Side-chain replacements in a nanobody against Cmr5

The target is Cmr5 from Bacillota, a protein associated with the type III-B CRISPR (RAMP) module. The sequence used here may represent one domain of it.

Target sequence: MKTTRVGIENGRATFAFEAVKKAKEGGVKDFKAYRSYVKKMPSLIQVNGFGQALAFCFQKGKEYDAIYSTLRDWLKEKYKDKFKDKEFVEVVISLSSAEYRAWTMEALALLNWMRKFADGMAKQGE

The site is a group of helices and adjoining loops, where an aromatic side chain lies among acidic and basic ones. The binder is a nanobody (VHH) of 124 residues.

Starting nanobody: EVQLVESGGGLVQPGGSLRLSCAASGFSLAEVSMIGWVRRAPGKGEELVARILIGGSITSYADSVKGRFTISADISKNTAYLQMNSLRVEDTAVYYCAKKRKSLGDLGGLESYWGQGTLVTVSS

Here is the predicted structure of the unmutated complex.
């Protein structure tokens, strides 16, 4: 099934905004920690690889769960058939090299928007 | 019929240990990605205690139990376990075994098919 988000807004920025808004409005217990973690994610992905970064999020839980689930839901919209009831990190480690690179780039693009919105919503970090 | 049956609860002194079991029937643990434990204390909401990603043996624990509790799964026995050591009064709760939900949420991706649970009472 194809997504209808391609086009006018790209869909990525809107998806990121709603995810960060949900976190700010009580979706996570500690929004300051969430913001810090969102900002760390691109480095974790680029240094350790996407699969390892996701495994880390899974292990840590808490505010990292929100980031993990946001990335999962975004990629699942575009690649629903690849999941087949498998857990997100399991899907990622089984991808072909080309798929893995494409998914990594998409995750980084979403995180760039999430970082901007988390900064904008933090108010002063208090 | 898909069922998860918890057992192993009881009354124990602070500092004691218990091992909870979660027997799966109607499906194989090898067929699910994740299973874990949620607890509900009197007057409190649900707390994710521990979860395990079956295929990779990756685990996650609540801060309140880290270092004291260990989750494991035995595929050959179709059973998951929660080893609880150094128990504290605040660990008193009904413990429920749960498996992956349709989407990740507040309980770390675990969802219903909660049986009756198993009561753990830690009392000095």
């Amino acid at each position: 099934m194809k997504t209808t988000r391609v086009g006018i807004e790209n869909g990525r920025a809107t998806f990121a905004f709603e995810a960060v808004k949900k976190a700010k409005e009580g979706g996570v217990k500690d929004f300051k920690a969430y913001r810090s973690y969102v900002k760390k994610m691109p480095s974790l992905i680029q240094v350790n690889g996407f699969g390892q970064a996701l495994a880390f999020c899974f292990q840590k839980g808490k505010e990292y769960d929100a980031i993990y689930s946001t990335l999962r839901d975004w990629l699942k919209e575009k690649y629903k058939d690849k999941f087949k009831d498998k857990e997100f990190v399991e899907v990622v480690i089984s991808l072909s090299s080309a798929e893995y690179r494409a998914w990594t780039m998409e995750a980084l693009a979403l995180l760039n928007w999430m970082r901007k919105f988390a900064d904008g919503m933090a108010k002063q970090g208090e | 019929e898909v069922q998860l049956v918890e057992s192993g609860g009881g009354l124990v002194q602070p500092g004691g240990s218990l091992r909870l079991s979660c027997a799966a029937s109607g499906f194989s643990l090898a067929e699910v990605s994740m299973i874990g434990w949620v607890r509900r204390a009197p007057g409190k909401g649900e707390e994710l205690v521990a979860r395990i990603l079956i295929g990779g043996s990756i685990t996650s624990y609540a801060d309140s139990v880290k270092g004291r509790f260990t989750i494991s799964a035995d595929i050959s026995k179709n059973t998951a376990y929660l080893q609880m050591n150094s128990l504290r009064v605040e660990d008193t709760a009904v413990y429920y075994c749960a498996k992956k939900r349709k989407s990740l949420g507040d309980l770390g991706g675990l969802e219903s098919y909660w049986g009756q649970g198993t009561l753990v009472t830690v009392s000095s």

Residues are numbered sequentially along each chain, not by an antibody scheme. On the target, Phe58, Gln59, Asp65, Arg72, Lys76 and Glu90 sit in helices, while Lys62, Asp85, Lys86 and Glu87 lie in loops. At the start, the nanobody's CDR2 covers target Phe58 and Gln59, its CDR1 meets Phe58 and the region around Glu87, and its CDR3 reaches Lys86, Glu87 and Tyr68.

Each design below makes replacements in the best design so far and is compared with it. All structures and effects described here are computed, by predicting each complex and assessing its interface, and none is measured.

Design 1. R51S+L104Y is predicted to bind more weakly than the starting nanobody. Before the change, Arg51 in CDR2 lies against target Phe58, hydrogen-bonds to its backbone and forms a salt bridge with target Asp65, while Leu104 in CDR3 rests on target Tyr68. Serine has neither the reach nor the charge of arginine, and tyrosine is bulkier than leucine. The variant cannot be placed reliably on the target, and the effects of the two replacements cannot be separated.

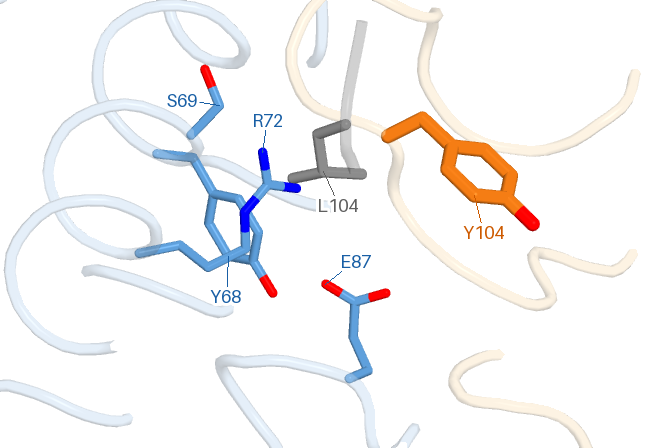
L104Y near target Tyr68, Ser69, Arg72 and Glu87, with the old side chain in gray, the new one in orange and target residues in blue. Dashes in these pictures mark polar contacts in a single prediction; the description keeps to bonds found in a majority of the models.

Design 2. For R51W alone, the predicted effect is negative. Tryptophan could in principle stack against target Phe58, but it has no positive charge to offer target Asp65. No dependable binding geometry emerges, so its actual contacts are unknown. A large, flat side chain appears to be no substitute for arginine at this CDR2 position.

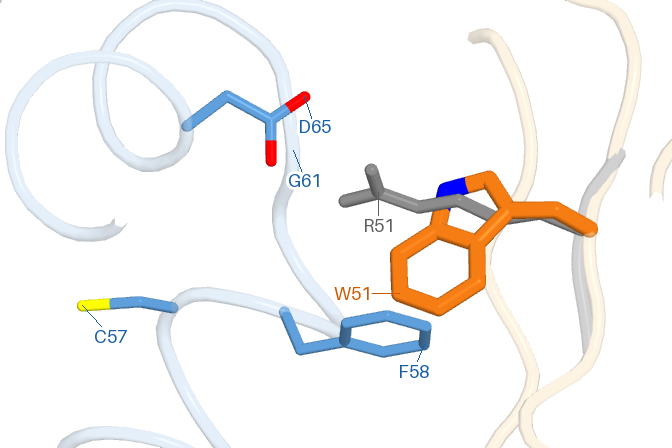
R51W, laid onto the earlier design's pose, with target Cys57, Phe58, Gly61 and Asp65.

Design 3. R51Y+K100Y is a poorer predicted binder. In the starting nanobody, Lys100 in CDR3 forms a salt bridge with target Glu87 and a hydrogen bond to the backbone of target Lys86. The tyrosines thus remove the positive charges that face target Asp65 and Glu87, a plausible cause of the decline. The modelled complex is uncertain, however, and the cost of losing Lys100 alone remains unknown.

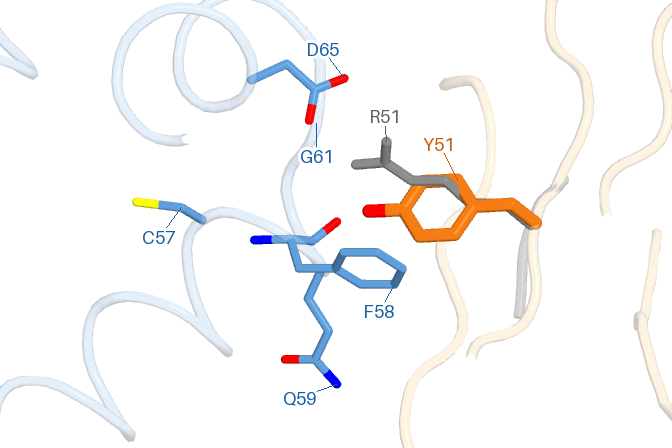
R51Y, superimposed on the earlier design's pose, beside target Phe58, Gln59 and Asp65.

Design 4. R51H is computed to be unfavorable. Histidine can form hydrogen bonds, but it is shorter than arginine and mostly uncharged at neutral pH. It probably cannot both engage target Phe58 and pair with target Asp65, although the prediction gives no trustworthy arrangement in which to check this.

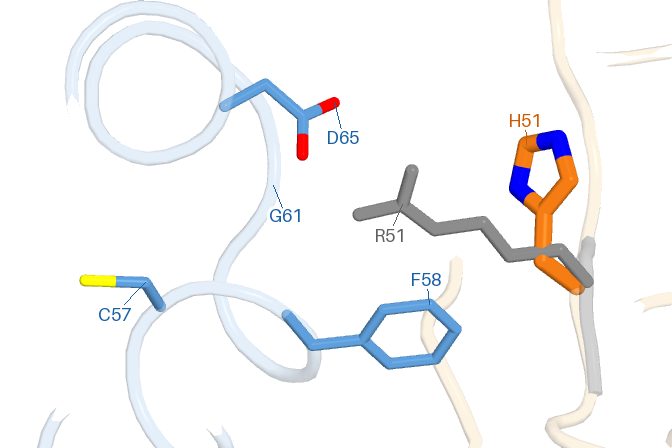
R51H, laid onto the earlier design's pose, among target Cys57, Phe58, Gly61 and Asp65.

Design 5. With R51V+T59H, both in CDR2, the nanobody is predicted to bind more weakly. Its Thr59 only grazes target Gln59, whereas Arg51 has polar contacts that a short, nonpolar valine cannot reproduce. Losing arginine is therefore the likelier cause, but the replacements come together and the variant's position on the target is unresolved.

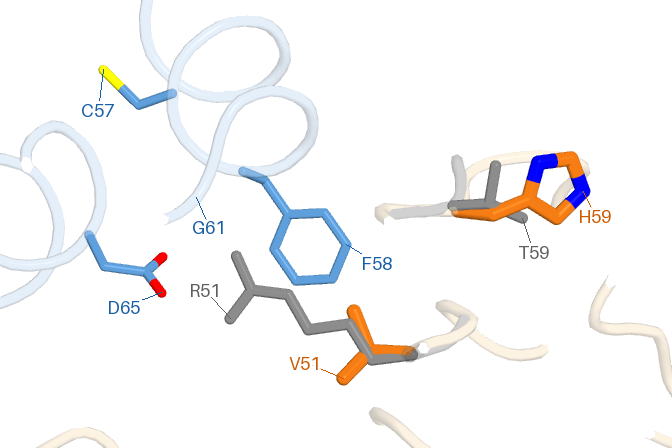
R51V+T59H, overlaid on the earlier design's pose, with target Cys57, Phe58, Gly61 and Asp65.

Design 6. The predicted effect of S33P+I58E is negative. Ser33 in CDR1 hydrogen-bonds to target Glu90 and to the backbone of target Asp85 and Glu87, while Ile58 in CDR2 lies against target Phe58 and Gln59. Proline has neither a hydroxyl nor a backbone NH to donate, and glutamate brings a charge to a largely nonpolar contact. Either could be harmful, and there is no reliable model of the complex to distinguish them.

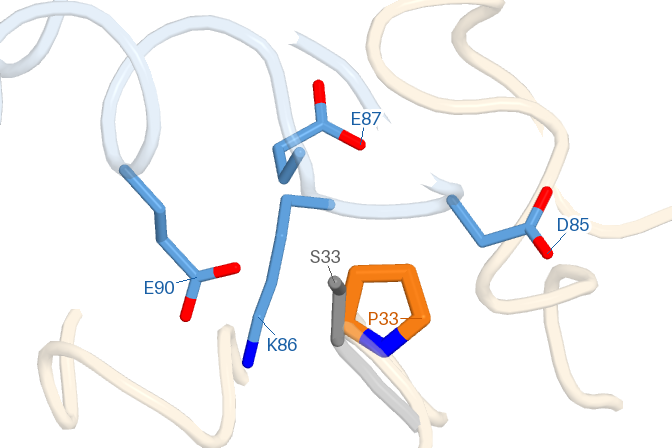
S33P, laid onto the earlier design's pose, next to target Asp85, Lys86, Glu87 and Glu90.

Design 7. R51D+L104V gives a poorer predicted binder. Aspartate puts a negative charge where arginine paired with target Asp65, so attraction may turn into repulsion. Valine also shortens the CDR3 side chain that reached target Tyr68. Both explanations are inferences, since the binding geometry is again uncertain. The starting nanobody remains the best design so far.

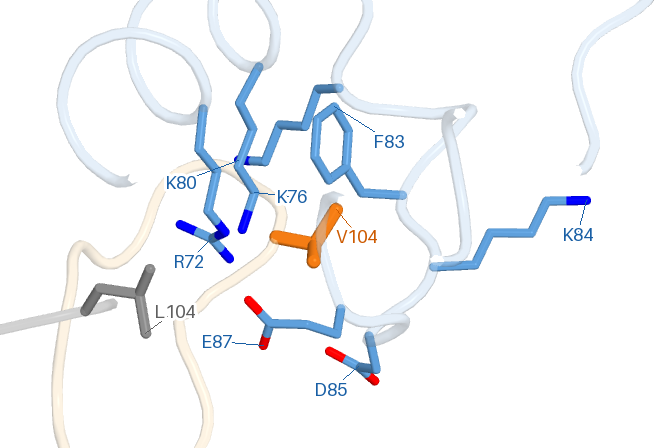
L104V, superimposed on the earlier design's pose, with target residues including Arg72, Lys76, Asp85 and Glu87.

Design 8. L53I+I58L is predicted to bind more tightly. Both CDR2 replacements preserve size and hydrophobicity while moving the branch point of the side chain. Ile53 keeps the contacts of Leu53 with target Phe58 and Glu87 and adds Glu90. Leu58 still covers target Phe58 and Gln59 and now reaches Ala55. A closer fit seems to outweigh the loss of a hydrogen bond from nanobody Ser60 to the backbone of target Gln59. The credit belongs to the pair, and both are carried forward.

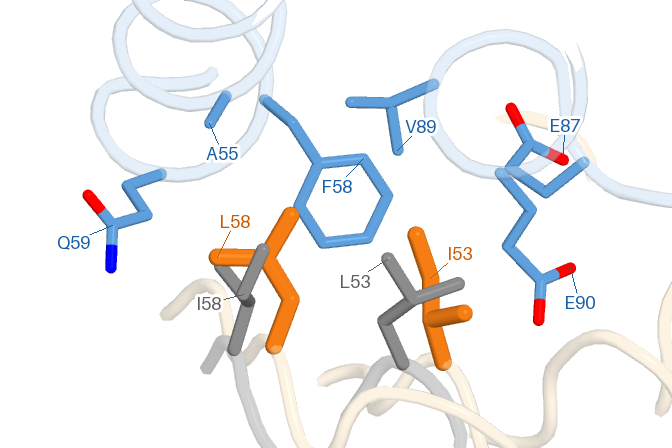
L53I+I58L with target Ala55, Phe58, Gln59, Glu87, Val89 and Glu90.

Design 9. K102G+G108L leaves predicted binding about the same. Neither CDR3 position has a persistent contact with the target beforehand. Afterward, Gly102 just brushes target Asp85 and Leu108 finds no lasting partner, though nanobody Leu104 gains a contact with target Lys76. Added hydrophobic bulk is unlikely to help unless it meets the target. Neither replacement is kept.

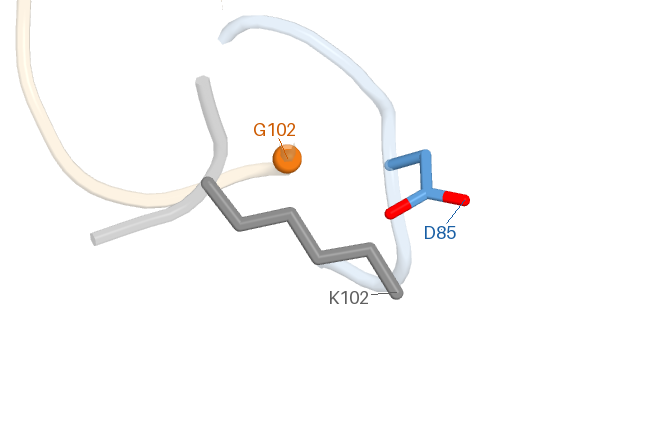
K102G near target Asp85, with the old binder laid onto the new pose.

Design 10. R101G is computed to be favorable. Neither arginine nor glycine at this CDR3 position touches the target consistently, so direct contacts do not explain the result. Nearby, nanobody Leu104 gains a contact with target Asp73, which suggests that the flexibility of glycine may let the loop settle differently. R101G joins L53I+I58L in the best design so far.

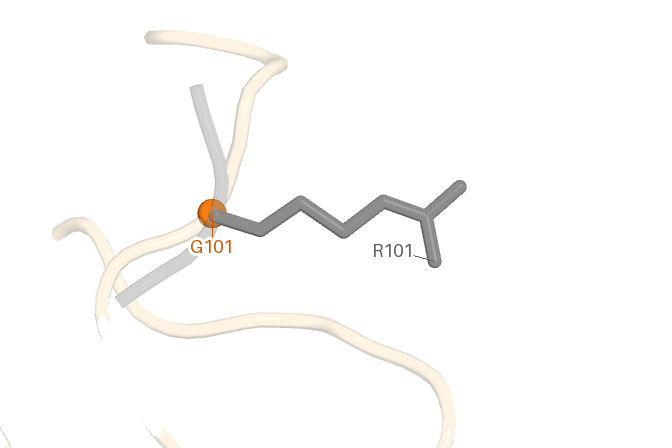
R101G, with no target residue close enough to be drawn.

Design 11. L104E is a better predicted binder. By this stage, Leu104 in CDR3 rests against target Asp73 and Lys76, a nonpolar side chain among charged ones. Glutamate instead lies along target Arg72 and Lys76 and forms salt bridges with them. It also comes close to the like charge of target Glu87, but the attraction to the basic residues apparently prevails. Glu104 is carried forward.

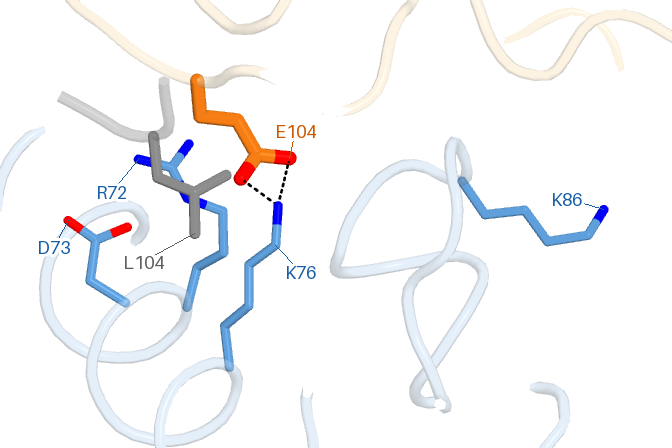
L104E with target Arg72, Asp73, Lys76 and Lys86.

Design 12. For S33G+G101D, the predicted effect is strongly negative. In the best design so far, Ser33 sits against target Lys86 and hydrogen-bonds to target Glu90 and the Glu87 backbone, whereas glycine only skims this region. In CDR3, Gly101 lightly touches target Asp85, and aspartate holds no stable contact. The changes also spread: nanobody Met34 loses its packing with target Glu87, and nanobody Glu104 no longer lies against target Arg72 or near Glu87. Lost hydrogen bonds and a new negative charge near an acidic loop may both contribute, and neither replacement is kept.

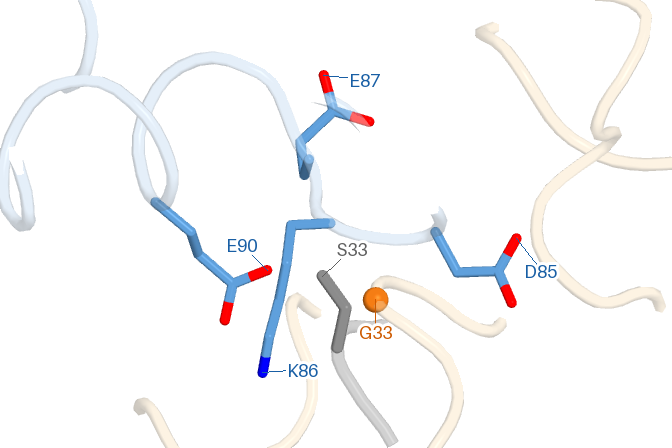
S33G beside target Asp85, Lys86, Glu87 and Glu90.

Design 13. With T59H+E104D, the nanobody is predicted to bind more tightly. His59 in CDR2, like the threonine before it, makes only glancing contact with target Phe58 and Gln59. The shorter Asp104 keeps the salt bridges to target Arg72 and Lys76 and stays near Glu87, but gives up packing against Lys76. Nanobody Ile53 also loses its contact with target Glu90. These contacts do not account for the gain, and neither replacement can be credited alone. Both are carried forward.

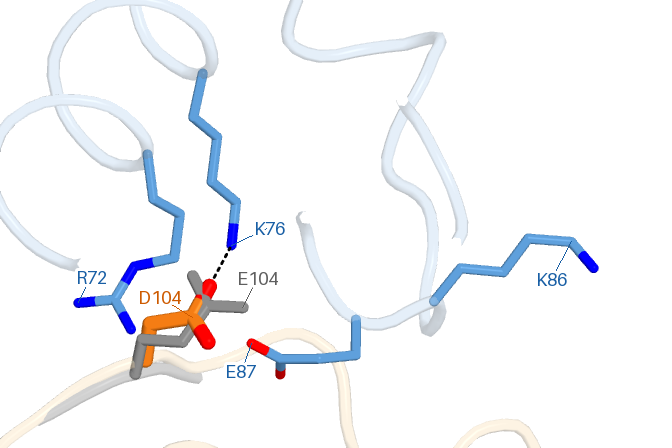
E104D with target Arg72, Lys76, Lys86 and Glu87.

Design 14. S33G on its own is computed to be unfavorable. The serine's hydrogen bonds to target Glu90 and the Glu87 backbone disappear, leaving faint contact with Lys86 and Glu90. Nanobody Ile53 regains target Glu90, while nanobody Lys102 loses its contact with target Asp85. This isolates the value of serine, which probably lies in its hydroxyl. The decline is smaller than in design 12, hinting that G101D added harm there, although the two backgrounds differ. Ser33 stays.

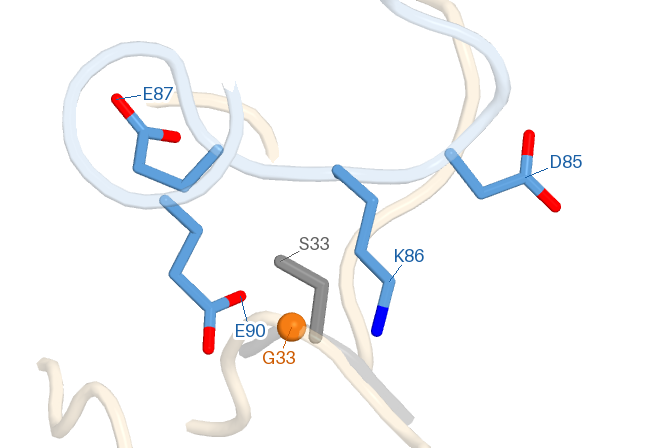
S33G and the surrounding target residues Asp85, Lys86, Glu87 and Glu90.

Design 15. The predicted effect of G56L+D104E is roughly neutral. Gly56 in CDR2 has no regular partner, whereas leucine reaches target Glu90 and Ile93. Glu104 makes the same contacts as aspartate, and nanobody Lys100 gains packing against target Asp85. Additional contact thus does not guarantee a better prediction. The replacements may each matter little or may cancel, and neither is kept.

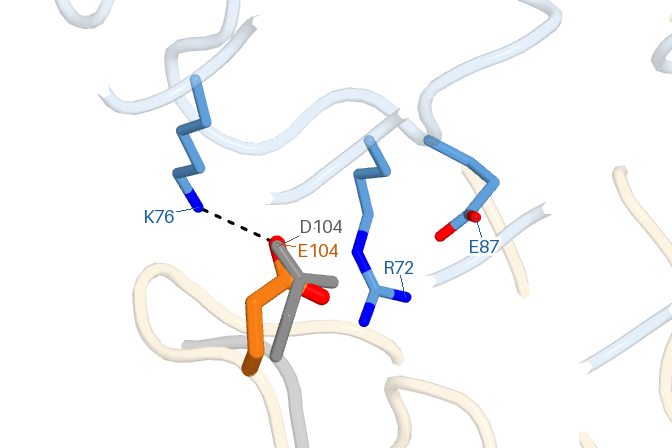
D104E with target Arg72, Lys76 and Glu87.

Design 16. E31D+D104E is a poorer predicted binder. Position 31 in CDR1 has no sustained contact with the target as either glutamate or aspartate, and Glu104 preserves the salt bridges with target Arg72 and Lys76. The contacts offer no explanation for the decline, which cannot be assigned to one replacement. Both are set aside.

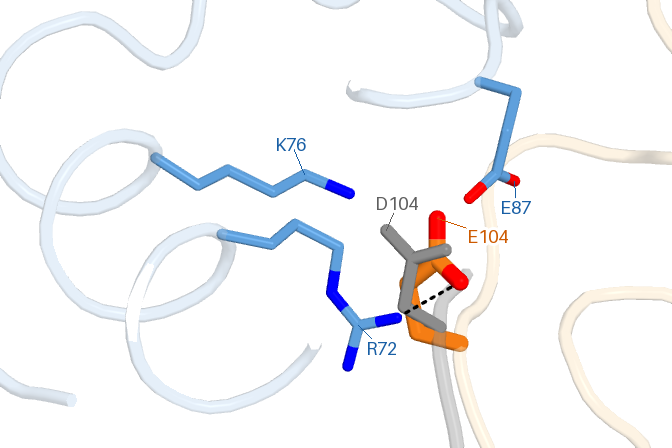
D104E beside target Arg72, Lys76 and Glu87.

The best design overall is design 13, which carries L53I+I58L+T59H+R101G+L104D relative to the start. It is predicted to bind far more tightly than the starting nanobody, and its interface is modelled with confidence.

Final nanobody: EVQLVESGGGLVQPGGSLRLSCAASGFSLAEVSMIGWVRRAPGKGEELVARIIIGGSLHSYADSVKGRFTISADISKNTAYLQMNSLRVEDTAVYYCAKKGKSDGDLGGLESYWGQGTLVTVSS

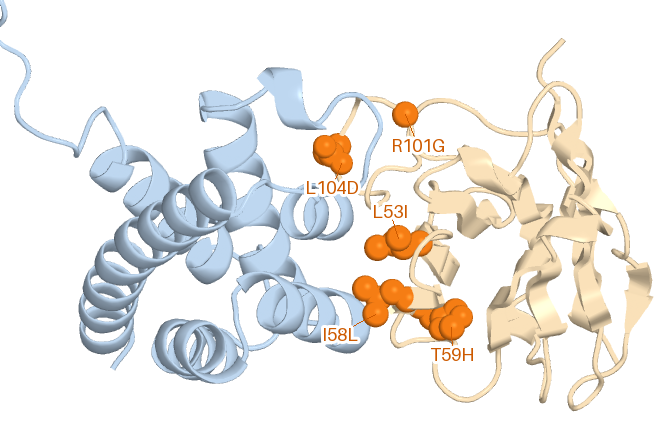
The whole final complex, with the target in pale blue, the nanobody in pale orange and the side chains that differ from the start as orange spheres.

Against this target, the predictions favor a binder that surrounds target Phe58, as nanobody Met34, Arg51, Ile53, Leu58 and Ser60 do. Aliphatic side chains suit positions 53 and 58, with isoleucine and leucine, respectively, preferred as a pair. Position 51 favors arginine, which can both lie against the ring and pair with target Asp65. Every design lacking it fares worse, including those with tryptophan or histidine as the only change.

Around this center, the predictions favor matching the target's polar groups. Nanobody position 33 suits a small hydrogen-bond donor, serine, facing target Glu90 and the Glu87 backbone, while nanobody Lys100 and Lys102 lie along the target loop from Asp85 to Glu87. Position 104 favors an acidic side chain facing target Arg72 and Lys76. Aspartate occupies it in the best design, though its advantage over glutamate is never isolated. Glycine is preferred to arginine at position 101, perhaps for loop flexibility. The changes to avoid are replacing Arg51, removing the hydroxyl of Ser33 and, less certainly, placing an acidic residue at nanobody position 58 or 101.